Redesigning a nanobody against a Sporocytophaga DUF493 protein

The target is a DUF493 domain-containing protein from Sporocytophaga: MEDKKFKGLQERLEKLSWPSIYMFKFIVPTEKEKELVDIFEGRITEKKYSQKGNYVSVTSTFAVESGDSVLHYYKEASKIEGVVAL

The starting nanobody, numbered sequentially along its chain: EVKLVESGGGLVQPGGSLRLSCAASGSVFLMVRMGWYRQTPGKQRDLVADITSSLGTRYGDSVKGRFTISRDNTKNTVYLQMNSLKPEDTAVYYCYGLDAFIDDYWGQGTQVTVSS

Folding the sequences together gives this model.
Amino acid sequence: MEDKKFKGLQERLEKLSWPSIYMFKFIVPTEKEKELVDIFEGRITEKKYSQKGNYVSVTSTFAVESGDSVLHYYKEASKIEGVVAL
Amino acid sequence: EVKLVESGGGLVQPGGSLRLSCAASGSVFLMVRMGWYRQTPGKQRDLVADITSSLGTRYGDSVKGRFTISRDNTKNTVYLQMNSLKPEDTAVYYCYGLDAFIDDYWGQGTQVTVSS
Repeated sequence: MEDKKFKGLQERLEKLSWPSIYMFKFIVPTEKEKELVDIFEGRITEKKYSQKGNYVSVTSTFAVESGDSVLHYYKEASKIEGVVAL
Repeated sequence: EVKLVESGGGLVQPGGSLRLSCAASGSVFLMVRMGWYRQTPGKQRDLVADITSSLGTRYGDSVKGRFTISRDNTKNTVYLQMNSLKPEDTAVYYCYGLDAFIDDYWGQGTQVTVSS
């Protein structure tokens, strides 16, 4: 189920110290770029486009307060059609 | 060197079916996205369907309900089942792959012709 796909990540995040610098990296179809950037409130550190521009890799790296906050970002991003989390 | 090897194109009557396949060879990494685009002469390549390594799918509006994309991650291979084919589906179909470094790869194309 959906909850099981985040359980392993949740357990690993619980073993880390918080707050911590965390790097989020996602690939989306370019028409979904704004939707993804809005999740991170514009805190984007890197973007790279595929050769024809149909896909974009978006990196957001910043201090995150807790593992639950990390999970929130993954759950919100997972709603984007065509998203891949790296 | 990464290569996409396509198969399954051909000539079929309207209402018929074809199954395309494409394997990514030479890659040590799983493609994060694989799929097909199609092109008629003088036009840009249009998305037909793609599928992510997590099995999320997208379809072009004109093929929804008729085409089904799937993949085998253990073989780095993608499949397109094309049913209820129409003359407007006639095109060259190109396999597409995207790796985690956002480098993309294209097959040589396979002709699909739907004609009575």

Every effect on binding described here is a prediction, drawn from how a model rates a computed structure of the interface, and nothing is measured.

What does p.Tyr96Phe/p.Leu98Phe/p.Ala100Ser do in the binder's CDR3 loop? This design underperforms the starting nanobody in silico by a wide margin. Binder Tyr96 and Leu98 originally rest against Tyr55, on a target strand, while Ala100 grazes target Ile27 and Leu86. Removing a hydroxyl, adding a ring and making a small side chain polar leaves no reliable predicted complex, and the blame cannot be divided among the three. The starting sequence remains the working design.

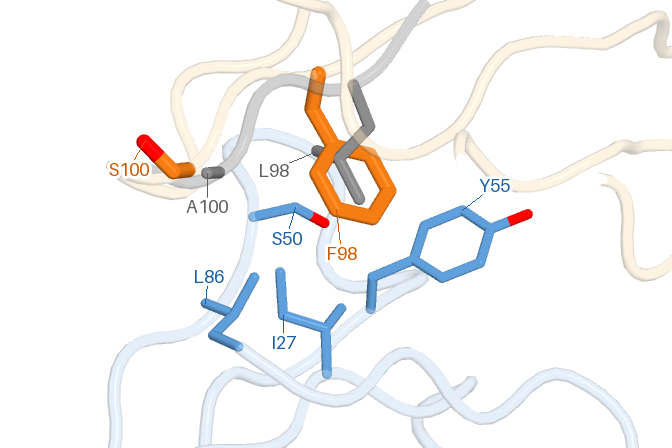
Binder replacements p.Leu98Phe/p.Ala100Ser, with old side chains in gray, new ones in orange and target Ile27, Ser50, Tyr55 and Leu86 in blue. In every panel, a dashed line is a polar contact in that particular model; some don't hold up in repeat predictions, and the text doesn't count them.

How does p.Asp99Glu, in the same loop, fare? It falls far short of the working design in silico. Binder Asp99 only brushes target Ile27, and glutamate keeps the charge while adding one methylene, yet the variant cannot be placed on the target with confidence. So faint a contact does not explain the loss.

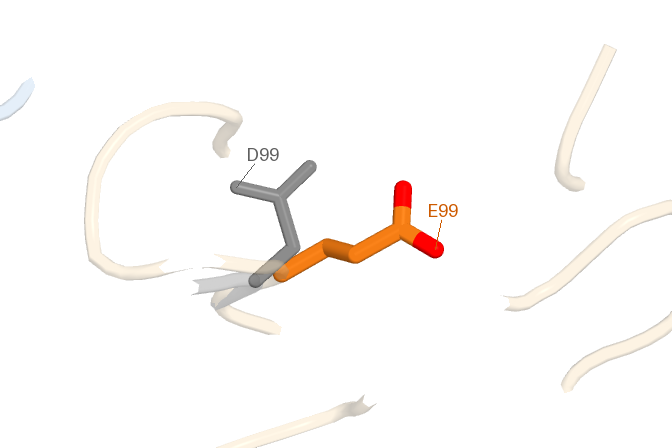
The p.Asp99Glu replacement laid onto the earlier pose, with no target residue near enough to draw.

What happens with p.Arg58Tyr in CDR2? The design underperforms badly in silico. Binder Arg58 forms a salt bridge with Glu31 on a target helix, hydrogen bonds to target Tyr55 and lies against target Pro29 and Glu81. With tyrosine, no dependable binding arrangement emerges. A neutral, rigid ring probably cannot stand in for arginine's positive charge and flexible reach.

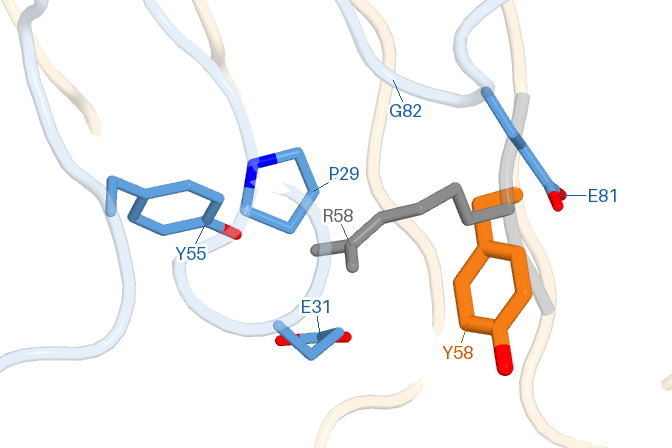
The p.Arg58Tyr replacement with target Pro29, Glu31, Tyr55 and Glu81.

What about p.Tyr96Trp, back in CDR3? In silico, it greatly underperforms the working design. Binder Tyr96 sits against target Tyr55, and tryptophan keeps the aromatic character while enlarging the ring system. The extra bulk may not fit, though the predicted complex is too uncertain to show a clash.

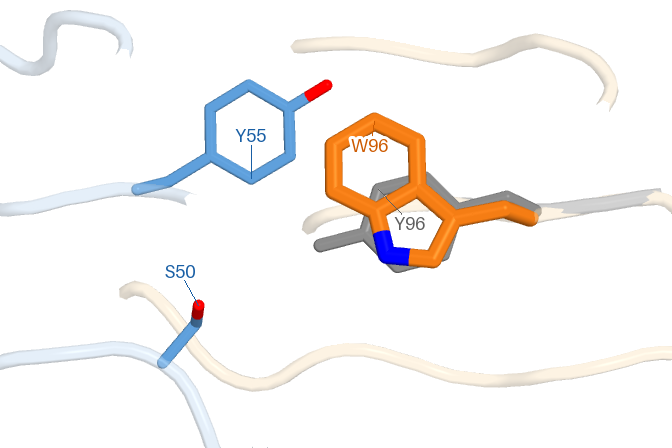
The p.Tyr96Trp replacement overlaid on the earlier pose, beside target Ser50 and Tyr55.

How does the interface respond to p.Asp50Ile in CDR2? The result is a steep drop in silico. Binder Asp50 hydrogen bonds to target Tyr55, and a carboxylate is a natural acceptor for a tyrosine hydroxyl. Isoleucine's side chain cannot make that bond, which may be why the variant has no convincing placement.

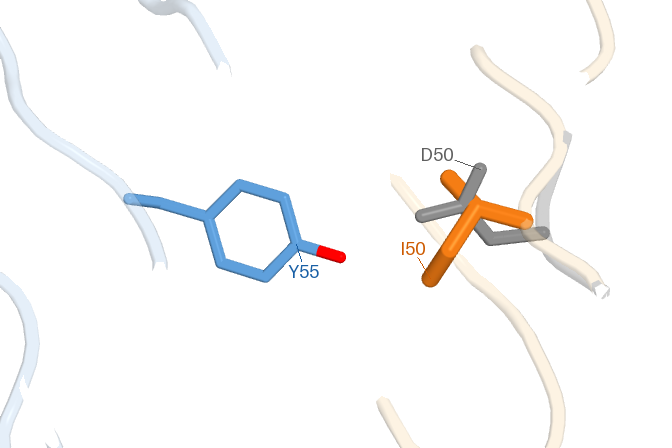
The p.Asp50Ile replacement superimposed on the earlier pose, next to target Tyr55.

What comes of p.Met31Leu in CDR1? This design outperforms the starting nanobody in silico and becomes the working design. Neither methionine nor leucine at binder position 31 keeps a consistent contact with the target, so the contacts offer no explanation. An indirect effect on the loop's shape is one possibility.

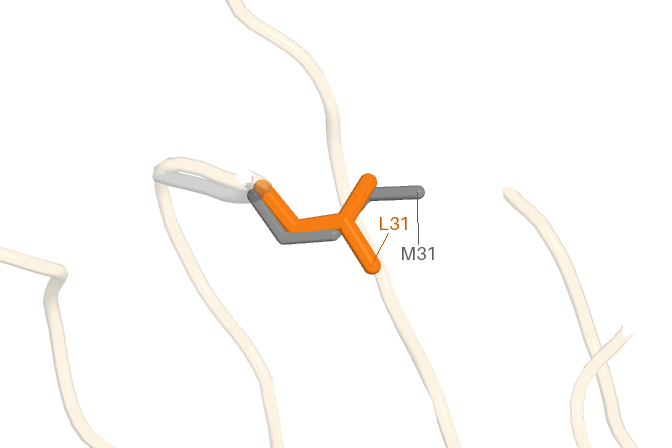
The p.Met31Leu replacement, with no target residue close enough to show.

With Leu31 carried forward, what does p.Tyr96Asn do? It underperforms the working design in silico. Where the binder's tyrosine leans on target Tyr55, the short, polar asparagine hardly reaches it. Elsewhere, binder Asp104 gains a hydrogen bond to target Ser50 and binder Trp106 settles against target Lys52, but these additions apparently do not compensate for putting an amide beside the target's ring.

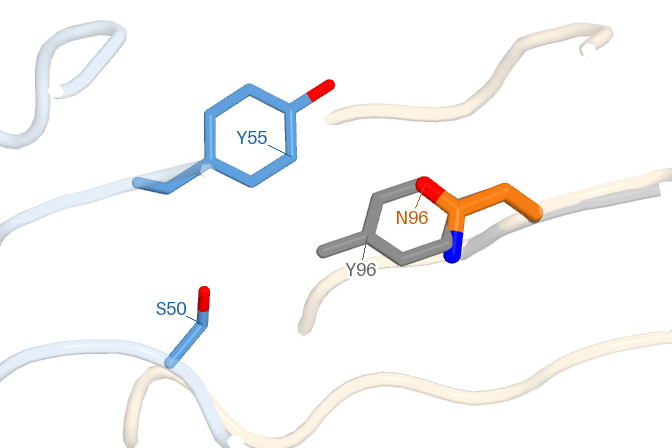
The p.Tyr96Asn replacement near target Ser50 and Tyr55.

Where does p.Ile102Thr in CDR3 leave the design? Far behind the working design in silico. Binder Ile102 nestles among target Lys48, Tyr49, Ser50, Tyr55, Val56 and Ser57, a surface made mostly of strands. Threonine is similarly branched but smaller and polar, and it yields no trustworthy complex. The site seems to depend on isoleucine's particular nonpolar shape.

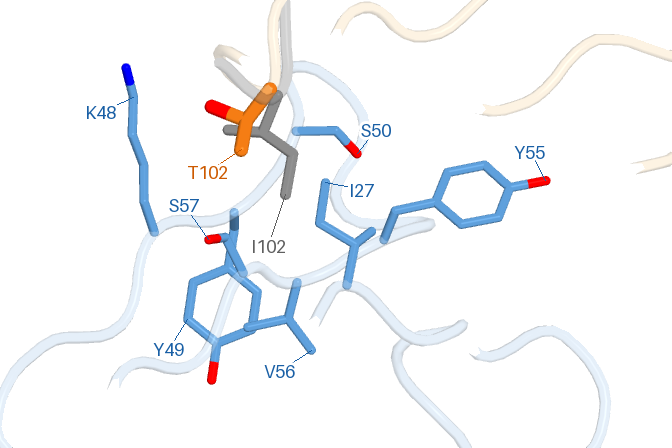
The p.Ile102Thr replacement laid onto the earlier pose, among target Ile27, Lys48 to Ser50 and Tyr55 to Ser57.

How does p.Thr52Val/p.Leu98Val/p.Asp104His compare? The combination underperforms heavily in silico. In the working design, binder Thr52 touches target Val84, Leu98 touches target Tyr55, and Asp104 skims the target loop from Ser50 to Lys52. The variant loses a hydroxyl, some bulk and a negative charge at once, and with its position on the target unresolved, no single cause stands out.

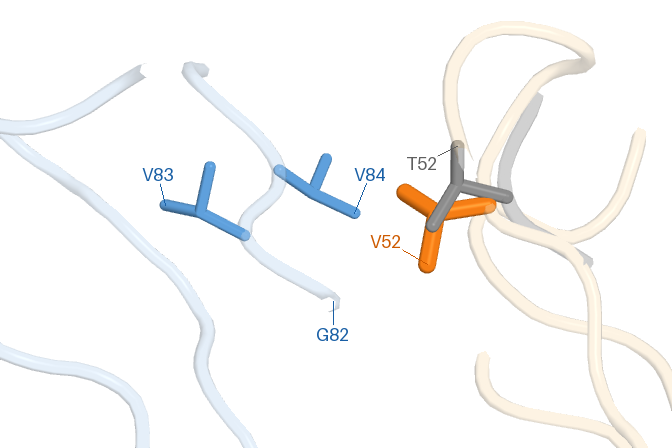
The p.Thr52Val replacement overlaid on the earlier pose, with target Gly82, Val83 and Val84.

What is the effect of p.Arg33Ile in CDR1? In silico, it outperforms the working design. Binder Arg33 lies against target Tyr55 and hydrogen bonds to the backbone of target Gly82. Isoleucine gives up that bond, keeps the Tyr55 contact and adds one with target Val84. A compact hydrocarbon plausibly suits the space between a ring and a valine better than a long, charged side chain does. Ile33 joins Leu31 in the working design.

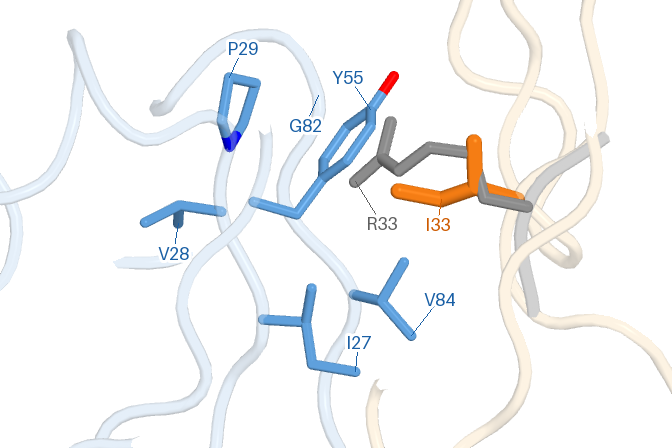
The p.Arg33Ile replacement with target Ile27, Pro29, Tyr55, Gly82 and Val84.

What follows from p.Ser53Arg/p.Tyr96Arg/p.Leu98Phe? This design underperforms by a long way in silico. Binder Ser53, in CDR2, has only a glancing contact with target Val84, while Tyr96 and Leu98 both meet target Tyr55. Two new positive charges and a ring may be hard to accommodate beside these largely nonpolar partners, but the complex is too poorly defined to tell.

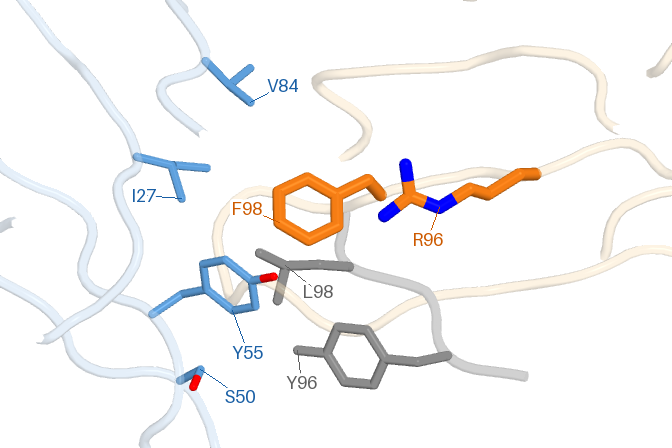
The p.Tyr96Arg/p.Leu98Phe replacements with target Ile27, Ser50, Tyr55 and Val84.

And p.Tyr96Phe/p.Leu98Tyr/p.Asp104Gln? It trails the working design by a large margin in silico, with no credible bound arrangement. The replacements put rings at both binder positions 96 and 98, which face target Tyr55, and neutralize binder Asp104 at the edge of target Ser50 to Lys52. Each design so far with an aromatic residue at 98 fares poorly, which hints at crowding, although none isolates that change.

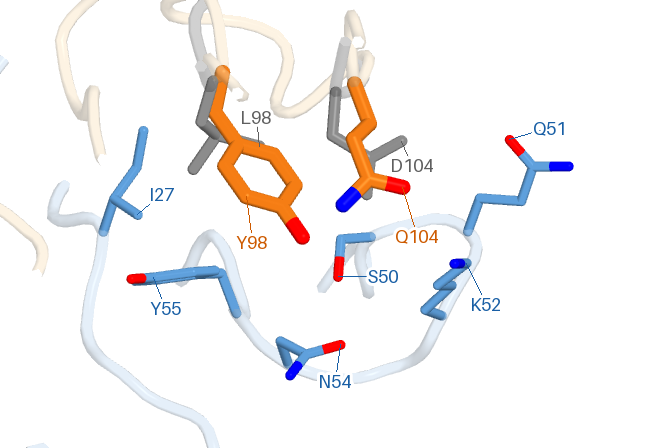
The p.Leu98Tyr/p.Asp104Gln replacements with target Ile27, Ser50 to Lys52, Asn54 and Tyr55.

What does p.Ser53Arg/p.Asp99Glu/p.Asp104Ser bring? It underperforms severely in silico. All three original binder residues are peripheral: Ser53 by target Val84, Asp99 by target Ile27 and Asp104 by target Ser50 to Lys52. These light contacts say little about why the predicted complex becomes unreliable. The p.Asp99Glu replacement is damaging by itself in the starting sequence, so it may contribute here.

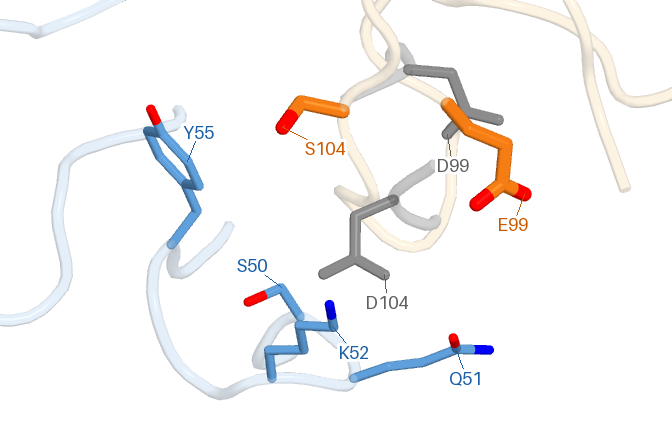
The p.Asp99Glu/p.Asp104Ser replacements with target Ser50, Gln51, Lys52 and Tyr55.

How does p.Ile102Phe turn out? It underperforms the working design in silico. Phenylalanine keeps all of isoleucine's partners and adds target Ile27, and binder Val32, Tyr37 and Asp50 gain packing against target Ile27, Lys52 and Tyr55, respectively. However, binder Tyr37 loses its hydrogen bond to target Tyr55, Ile33 parts from target Val84, and Thr52 from target Gly82. The larger ring appears to shift the interface, trading useful contacts for less valuable ones.

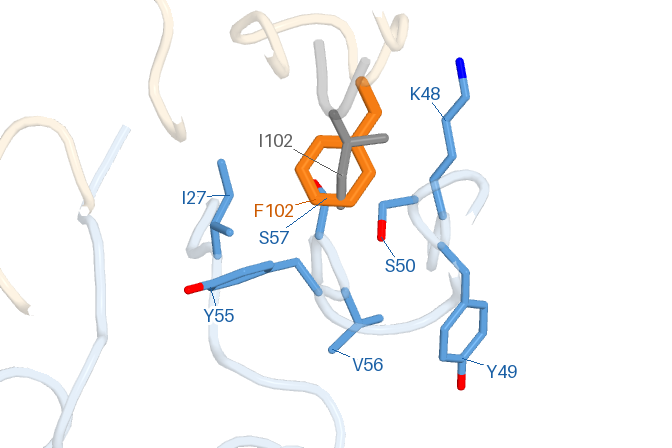
The p.Ile102Phe replacement among target Ile27, Lys48 to Ser50 and Tyr55 to Ser57.

What does p.Thr57Pro do in CDR2? In silico, the design underperforms sharply. Binder Thr57 just reaches target Glu81, whereas proline has no lasting target contact. Binder Leu55 picks up target Val83 and Asp104 bonds to the backbone of target Lys52, but Thr52 loses target Gly82. These modest shifts hardly account for so large a drop. Proline restricts the backbone and lacks an amide hydrogen, so it may distort the segment beside binder Arg58.

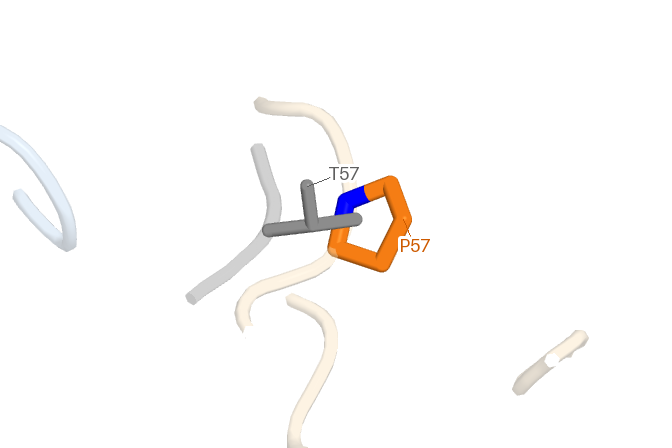
The p.Thr57Pro replacement, with no target residue within drawing range.

How does p.Val32Leu/p.Tyr96Val/p.Leu98Val fare? It outperforms the working design in silico by a wide margin, and all three replacements are carried forward. Binder Leu32 keeps the CDR1 contact with target Val84, and Val98 still meets target Tyr55, while Val96 only grazes that ring. The binder's framework Tyr37 now presses against target Tyr55, and Asp104 both touches and hydrogen bonds to target Ser50, although Arg58 loses its bond to target Tyr55.

Smaller nonpolar side chains at 96 and 98 may let their neighbors settle closer to the target. Still, no single replacement can take the credit: Val98 also appears in a design that fares very poorly, and the bond to target Ser50 also forms in the underperforming Asn96 design.

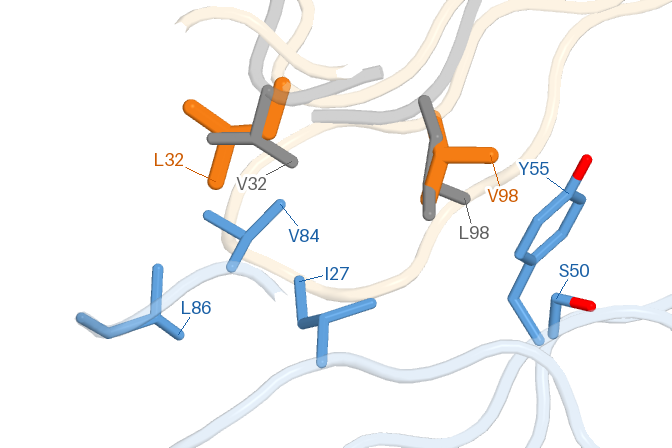
The p.Val32Leu/p.Leu98Val replacements with target Ile27, Ser50, Tyr55, Val84 and Leu86.

On this background, what does p.Asp104Asn do? It greatly underperforms the new working design in silico. Binder Asp104 now lies along target Ser50, Gln51 and Lys52, hydrogen bonding to Ser50 and to the backbone of the other two. Asparagine is nearly the same size, but it removes the charge and swaps an acceptor oxygen for a donor group. No well-defined complex results, suggesting that this target loop favors a carboxylate.

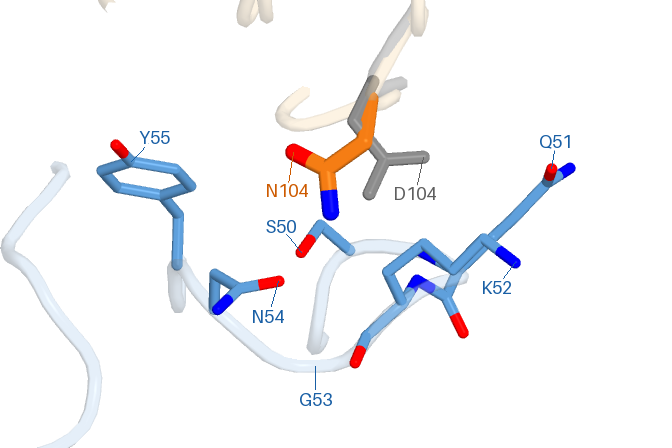
The p.Asp104Asn replacement superimposed on the earlier pose, beside target Ser50 through Tyr55.

What happens with p.Ile102Trp? The design lands far below the working design in silico. Binder Ile102 here fits against target Ile27, Lys48 to Ser50 and Tyr55 to Ser57, and tryptophan leaves the binding mode uncertain. Since threonine and phenylalanine also underperform, the site probably selects for size and shape as well as nonpolar character.

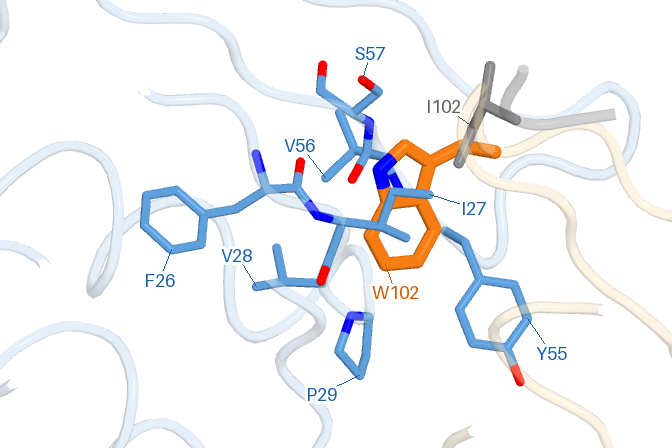
The p.Ile102Trp replacement laid onto the earlier pose, with target Phe26 to Pro29 and Tyr55 to Ser57.

The best design overall carries p.Met31Leu/p.Val32Leu/p.Arg33Ile/p.Tyr96Val/p.Leu98Val. It far outperforms the starting nanobody in silico, and its interface is predicted with confidence.

Its sequence is: EVKLVESGGGLVQPGGSLRLSCAASGSVFLLLIMGWYRQTPGKQRDLVADITSSLGTRYGDSVKGRFTISRDNTKNTVYLQMNSLKPEDTAVYYCVGVDAFIDDYWGQGTQVTVSS

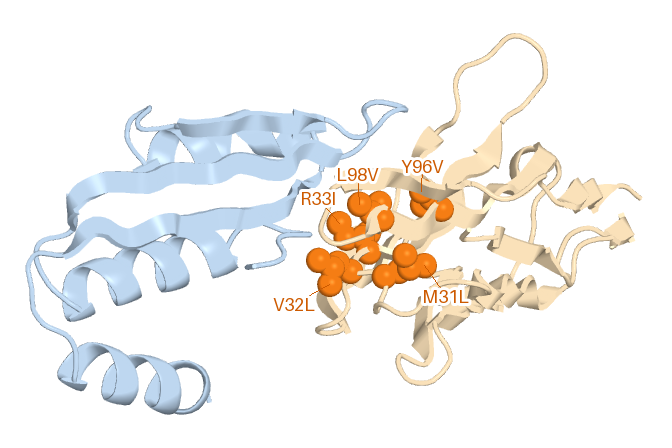
The whole final complex, with the target in pale blue, the binder in pale orange and side chains that differ from the start as orange spheres.

The predictions favor a binder that surrounds target Tyr55 with both polar and nonpolar partners. Binder Tyr37 and Asp50 supply the hydrogen bonds, while Ile33, Val98 and Ile102 supply compact hydrocarbon surfaces, with Ile102 also covering the adjoining target strands. Binder Leu32, Ile33 and Thr52 gather around target Val84. Two charged binder residues complete the interface: arginine at 58 to pair with target Glu31, and aspartate at 104 to bond with the target loop from Ser50 to Lys52. Leu31 is favored without a steady contact, and Leu32, Val96 and Val98 are supported only as a set.

For predicted binding, the changes to avoid in the binder are a polar or aromatic substitute for Ile102, tryptophan or asparagine at 96, loss of the charged side chains at 50, 58 and 104, and probably a ring at 98. Proline at 57 and glutamate at 99 are also strongly disfavored, even though those positions scarcely meet the target.